The target is PTS sugar transporter subunit IIA from Lactiplantibacillus plantarum.

Target sequence: MYSLYALLKVVSGISLHPAHADGEIKTLADTKHAVMMTTSDGLELLLHLGLDTVELDGKPFDALIKIGDKVKAGTPLVTMDLEAIRAAGKKATVITVVTNMDKVANIEVNSTENVTAMDTVAKITLS

Starting nanobody, numbered sequentially along the chain: EVQLVESGGGVVQPGGSLRLSCVASRIGYILIDMAWYRQTPGNQRDWLATINIEGTTKYADSVKGRFTVSRDNAKNTVYLQMNSLRPEDTALYYCRDRTFGYWGQGTLVTVSS

Co-folded model of the target and the binder:
Amino acid sequence: MYSLYALLKVVSGISLHPAHADGEIKTLADTKHAVMMTTSDGLELLLHLGLDTVELDGKPFDALIKIGDKVKAGTPLVTMDLEAIRAAGKKATVITVVTNMDKVANIEVNSTENVTAMDTVAKITLS
Amino acid sequence: EVQLVESGGGVVQPGGSLRLSCVASRIGYILIDMAWYRQTPGNQRDWLATINIEGTTKYADSVKGRFTVSRDNAKNTVYLQMNSLRPEDTALYYCRDRTFGYWGQGTLVTVSS
């Protein structure tokens, strides 16, 4: 069983996005608004930062990791400049996606609106 | 590896309509932030439209009012409805995943009398 954690921390208009689980960084978008990782048990997770934020050419985003890095849950991955995103008229919605659902037996999602780092937001049971 | 697959291209007369589809070949890859482009024989890909996961759309001025991008999230499919087609719309049409920059192979649309 894997627990996903809501890992959004806002610091002075900058949002820090840590890893949801232990694993390895597999893909990083050129504009750094999205990261794909594989957990230690082979679950594939995609973190997508904001809506339409690719249009900002990476300006709001700094990656703190590189492809191939081994990370633990809570390891900082990407910072997101919330003020820059909102000033450009974009939503700062953060999306986490499981991209290999055939490995998933069950997902239990917690619909808590206000969460802090390391809060559990979903539990995923593997097949 | 993710492959995008366009379909629905063909030959149509001026004033006609076509509907293009775009899917991901990899099971479980969710289409989030998607775009349509076209490429004419001059080798430049021109942006046509975008759609995000919430269904918010934008259009290039050249196609606004004639083309509609839409999505069916239950089918994980993005569409381009093309109406009032003109000979200058003849092109290879691509969908693009804007998250990681994946392209499809394209589907050919020919508008010819």

All structures and binding outcomes here are computed predictions, not laboratory measurements.

Q: Were the binder to carry p.Arg26Asn/p.Asp33Phe, how would it be expected to fare relative to the starting design?

A: Likely far worse. Both positions lie in CDR1, where Arg26 forms a salt bridge with target Glu44 and Asp33 sits near the similarly charged target Asp52. The candidate removes both binder charges and adds a bulky ring. The model cannot place it reliably, and neither change can be blamed alone.

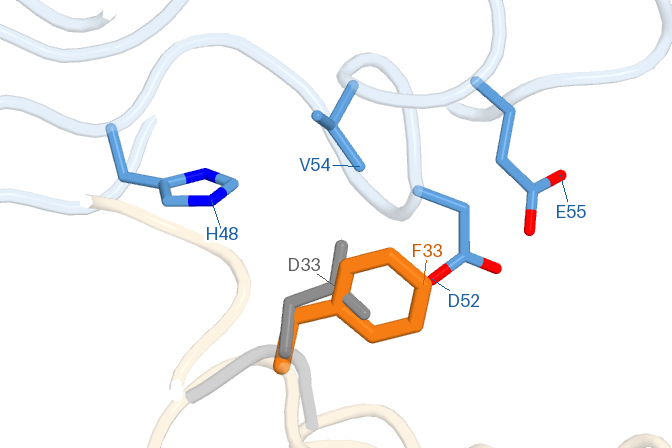
Binder change p.Asp33Phe, with the old side chain in gray, the new one in orange, and target His48, Asp52, Val54 and Glu55 in blue. Here and below, any dashes link polar atoms that lie close in one sampled model; some don't hold up in repeat predictions, and the text doesn't count them.

Q: In the computational model, does p.Thr99Phe tighten or loosen the complex?

A: It loosens it greatly. The binder's Thr99, in CDR3, rests against target His48, whereas the phenylalanine candidate has no dependable docking arrangement. A plausible reading is that this spot has too little room for an aromatic ring.

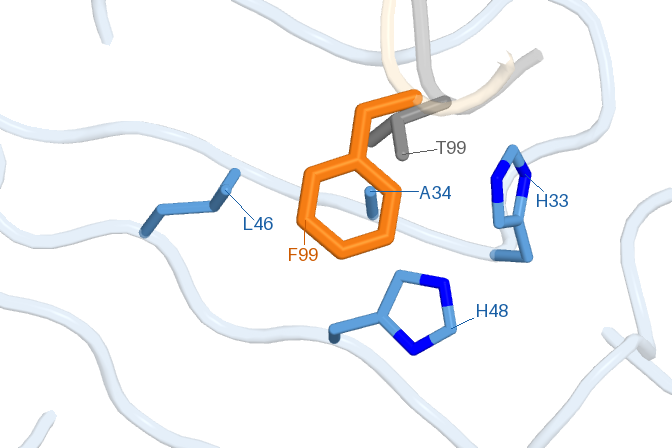
Binder change p.Thr99Phe beside target His33, Ala34, Leu46 and His48.

Q: Is predicted binding better after p.Arg26Tyr/p.Arg98Asn, or not?

A: No, it's worse. The binder's Arg26 pairs with target Glu44, while Arg98 in CDR3 lies against target Val54 and Glu55, forming a salt bridge with the latter. Neutral replacements cannot keep these charge pairs, which may explain the decline, though the candidate's placement is too uncertain to tell.

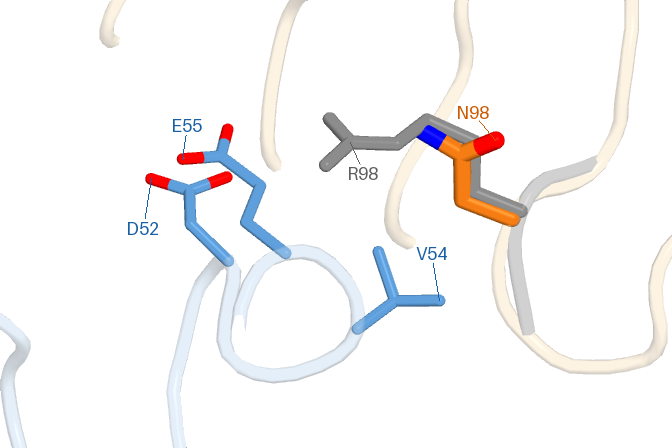
Binder change p.Arg98Asn with target Asp52, Val54 and Glu55.

Q: Claim: the p.Glu54Trp/p.Arg98Ala candidate and the running best are predicted to bind about equally. True or false?

A: False; the candidate is predicted to bind far worse. The binder's Glu54, in CDR2, touches target Leu51 and pairs with target Lys91. Tryptophan lacks that charge, and alanine lacks the charge and reach that Arg98 brings to target Val54 and Glu55. No trustworthy complex emerges, and either loss could be responsible.

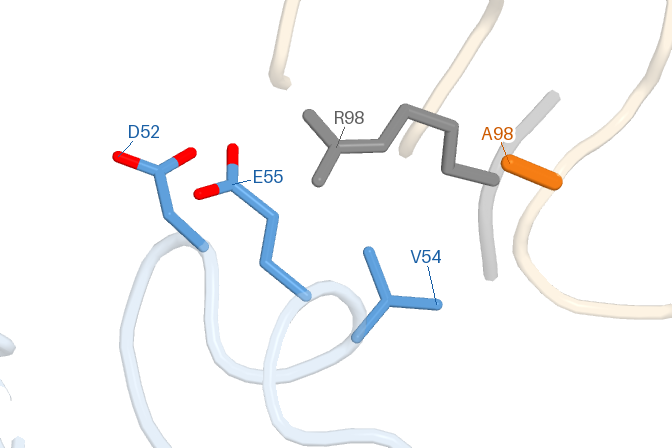
Binder change p.Arg98Ala with target Asp52, Val54 and Glu55.

Q: Assuming the p.Asp33Tyr/p.Asn52Tyr candidate were built, would it be expected to beat the running best?

A: Probably not; it would fall far short. Both binder residues face target Asp52: Asp33 brings a like charge close, while Asn52 in CDR2 touches it and makes a hydrogen bond. A pair of tyrosines may crowd this polar spot, but the model offers no reliable structure to confirm that.

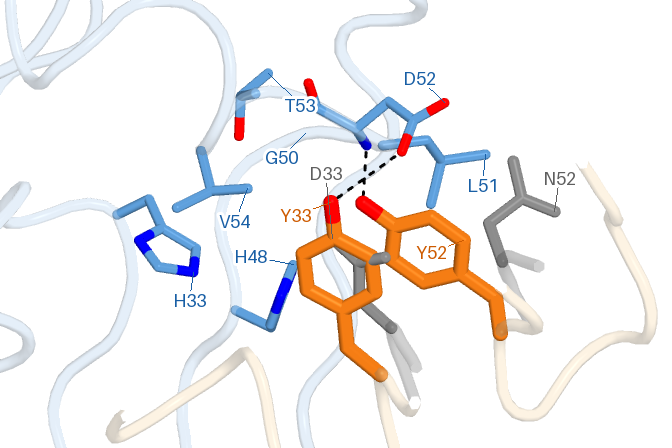
Binder changes p.Asp33Tyr/p.Asn52Tyr near target His48, Leu51, Asp52 and Val54.

Q: True or false: p.Ile32Leu would boost the binder's predicted affinity.

A: True, predicted affinity goes up. In CDR1, Ile32 leans on target His48, whereas Leu32 meets Val97 on a target strand. Other binder residues adjust: Ile30 moves from target Val97 to target Thr99, and Ile53 reaches target His48 and Ile95. The binder's Arg98 and Thr99 stop packing against target Glu55 and His48, respectively. Leucine branches farther from the backbone than isoleucine, which may fit better in this setting. This candidate becomes the running best.

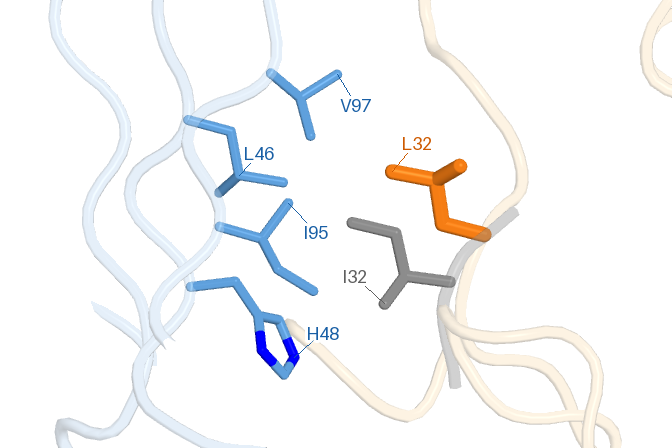
Binder change p.Ile32Leu among target Leu46, His48, Ile95 and Val97.

Q: Were the binder to carry p.Asp33Glu/p.Thr99Ser, how would it fare in the model against the running best?

A: Likely better. The longer Glu33 remains near the charge of target Asp52, but now hydrogen-bonds to that residue's backbone and to target His48, and lies against His48 and Leu51. Binder Thr99 only grazed the target, while Ser99 hydrogen-bonds to His48 and, through its backbone, to target His33.

Binder Tyr29, Ile30 and Leu32 also gain contact with target Leu46, Val97 and His48, respectively, as Ile30 and Ile53 give up their recently acquired contacts. The new hydrogen bonds plausibly drive the gain, though the credit cannot be divided. Both changes are carried forward.

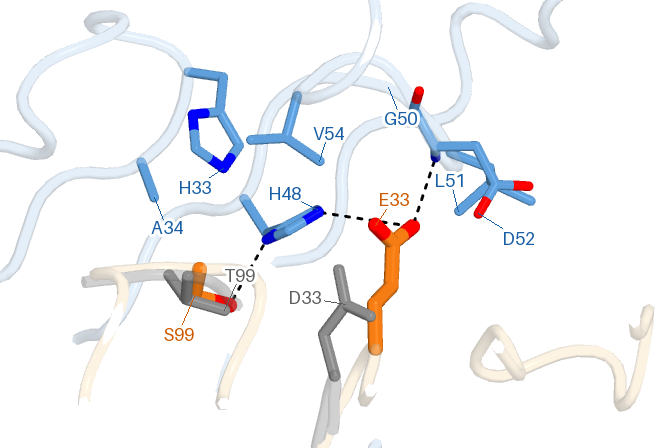
Binder changes p.Asp33Glu/p.Thr99Ser with target His33, His48, Leu51 and Asp52.

Q: Does p.Arg26Tyr/p.Glu33Ser tighten or loosen the modelled complex?

A: It loosens it severely. Tyrosine cannot keep the salt bridge to target Glu44, and serine is probably too short to reproduce the bonds from binder Glu33 to target His48 and the Asp52 backbone. With the changes made together and no convincing pose, their shares are unknown.

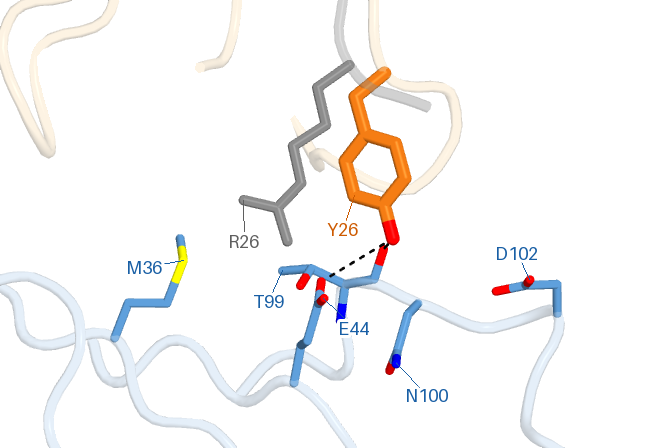
Binder change p.Arg26Tyr near target Met36, Glu44, Thr99 and Asn100.

Q: Is computed binding better after p.Arg26Thr/p.Ile30Met, or not?

A: Not better; about unchanged. Binder Thr26 loses the salt bridge to target Glu44 and finds no lasting partner, while Met30 covers target Val97 as Ile30 did. The bridge therefore looks dispensable, unless methionine offsets its loss. Neither change is kept.

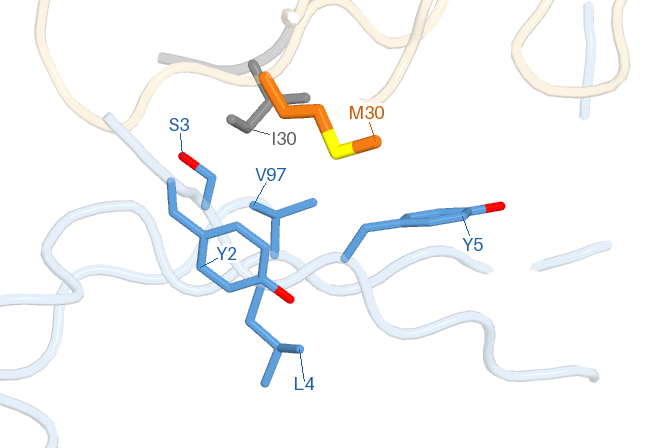
Binder change p.Ile30Met beside target Tyr2, Leu4, Tyr5 and Val97.

Q: Claim: the p.Arg98Asn candidate and the running best bind about equally in the model. True or false?

A: False; the candidate is predicted to bind worse. Binder Asn98 preserves the backbone hydrogen bond to target His33 and the contact with target Val54, but loses arginine's salt bridges to target Asp52 and Glu55. Because this change stands alone, it suggests that positive charge matters opposite this acidic patch. Arg98 stays.

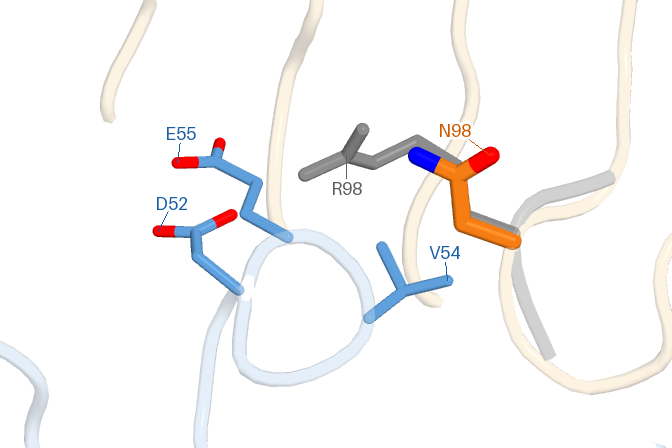
Binder change p.Arg98Asn facing target Asp52, Val54 and Glu55.

Q: Assuming the p.Leu32Ile candidate were built, would it be predicted to beat the running best?

A: Probably not; they'd be even. Binder Leu32 touches target His48 and Val97, while the restored isoleucine touches Leu46, His48 and Ile95. Leucine's earlier advantage seems to depend on its surroundings: with Glu33 and Ser99 in the binder, either shape serves. Leu32 is retained.

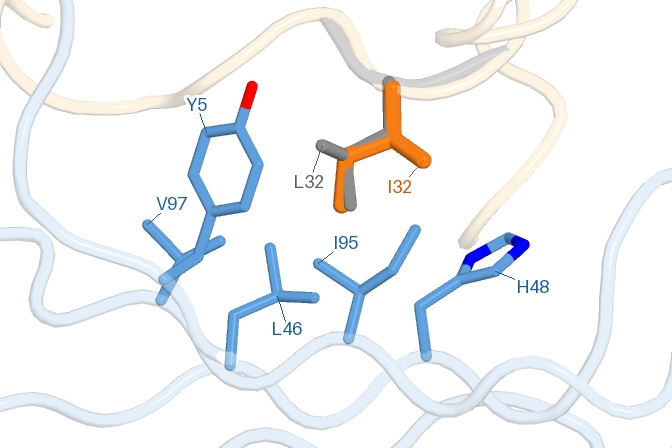
Binder change p.Leu32Ile among target Leu46, His48, Ile95 and Val97.

Q: True or false: p.Glu54Asp would raise the binder's computed affinity.

A: False; computed affinity goes down. Binder Asp54 still pairs with target Lys91 but no longer rests on target Leu51, and binder Asn52 loses its packing against target Asp52. Since the charge is conserved, glutamate's extra methylene appears to supply useful reach and nonpolar contact. Glu54 stays.

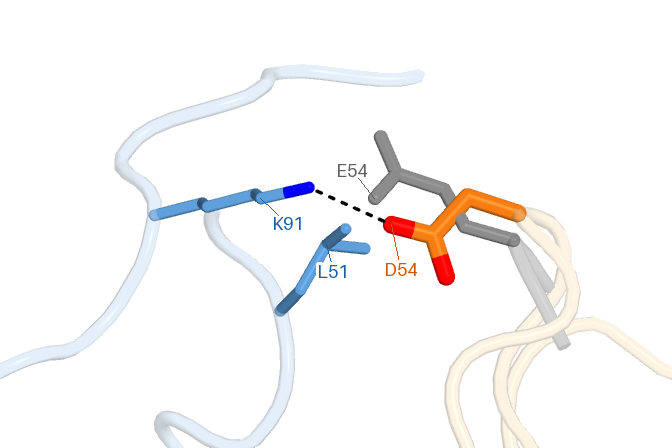
Binder change p.Glu54Asp with target Leu51 and Lys91.

Q: Were the binder to carry p.Met34Thr, how would its predicted binding compare with the running best?

A: Likely better. Neither methionine nor threonine at this CDR1 position touches the target consistently, so direct contacts do not explain the gain. Elsewhere, binder Leu32 picks up target Ile95, and binder Lys58 no longer sits near the positive charge of target Lys90. The smaller residue may act indirectly by altering how the loop sits. Thr34 joins the running best.

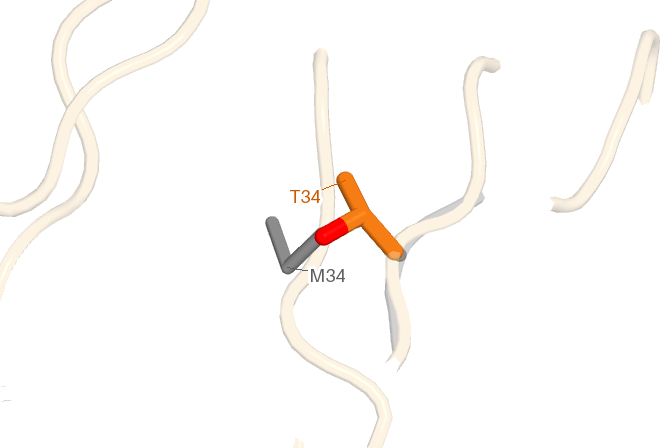
Binder change p.Met34Thr, with no target residue near enough to be drawn.

Q: In the computational model, does p.Arg26His tighten or loosen the complex?

A: Neither; modelled binding is about the same. Binder His26 trades the salt bridge with target Glu44 for contact with target Thr99. This adds to the evidence that the bridge is not essential. The running best keeps Arg26.

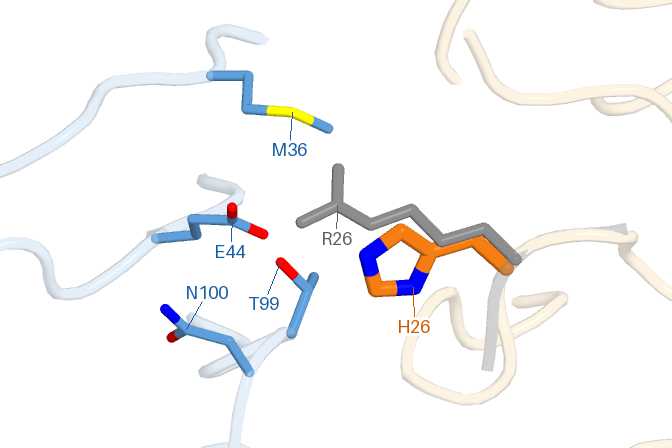
Binder change p.Arg26His near target Met36, Glu44, Thr99 and Asn100.

Q: Is predicted binding better after p.Leu32Ile with Thr34 in the binder, or not?

A: Not better; essentially unchanged. Binder Ile32 keeps leucine's contacts with target His48 and Ile95 but lets go of Val97. This largely nonpolar patch appears to accept either branched side chain, and Leu32 remains.

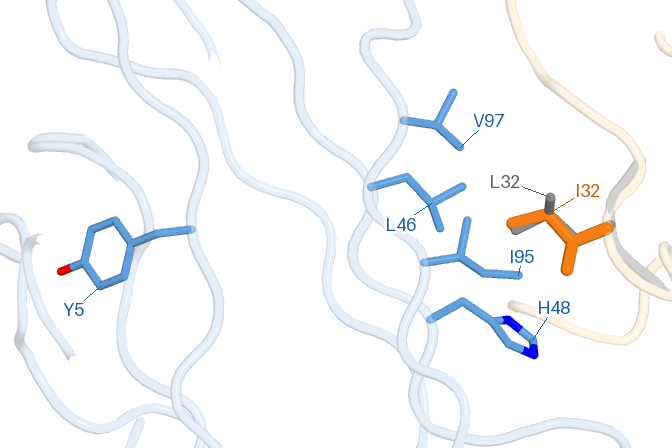
Binder change p.Leu32Ile with target Tyr5, Leu46, His48, Ile95 and Val97.

Q: Claim: the p.Glu33His candidate and the running best have about equal predicted affinity. True or false?

A: False; the candidate's predicted affinity is far lower. The histidine touches target Asp52 and Val54 and hydrogen-bonds to target Glu55, but abandons glutamate's bonds to His48 and the Asp52 backbone, along with its packing on His48 and Leu51.

Binder Arg98 also loses its salt bridges to target Asp52 and Glu55, binder Ser99 loses its bond to target His48, and binder Lys58 again approaches target Lys90. Relieving the repulsion at position 33 apparently cannot repay the disruption of this network. Glu33 stays.

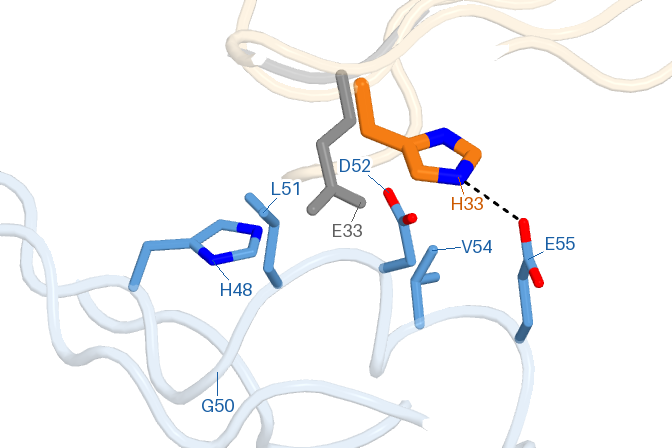
Binder change p.Glu33His among target His48, Leu51, Asp52, Val54 and Glu55.

The best design overall carries p.Ile32Leu/p.Asp33Glu/p.Met34Thr/p.Thr99Ser. It is predicted to bind far better than the starting nanobody, with a confidently modelled interface.

Final sequence: EVQLVESGGGVVQPGGSLRLSCVASRIGYILLETAWYRQTPGNQRDWLATINIEGTTKYADSVKGRFTVSRDNAKNTVYLQMNSLRPEDTALYYCRDRSFGYWGQGTLVTVSS

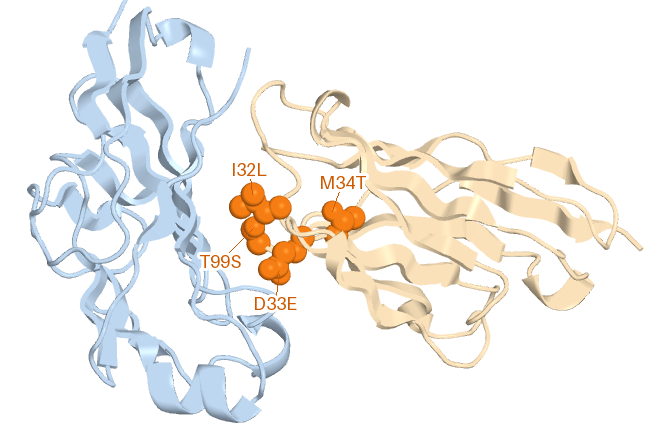
The whole final complex, with the target in pale blue, the binder in pale orange, and the side chains that differ from the start as orange spheres.

The predictions favor a binder that builds a polar network around target His48 and Asp52. That means glutamate at binder position 33, long enough to make hydrogen bonds despite the nearby like charge, together with a small serine at 99. Arginine at 98 complements target Asp52 and Glu55, supported by binder Asn52 and Lys58. At binder position 54, glutamate spans target Leu51 and Lys91.

Nonpolar contacts flank this network. Leucine or isoleucine at binder position 32 covers the patch around target His48 and Ile95, with binder Ile30 on target Val97. Binder Tyr29 and Phe100 lie against target Met36 and Leu46, and Phe100 extends to target Thr27 through Ala29, though neither aromatic residue was varied. Threonine is favored over methionine at binder position 34, apparently indirectly, while position 26 can do without its salt bridge.

The predictions argue against phenylalanine at binder position 99, histidine at 33, a shorter acid at 54 and loss of the charge at 98. Aromatic replacements at 33, 52 and 54 also warrant caution, although phenylalanine, tyrosine and tryptophan appear there only in candidates with paired changes.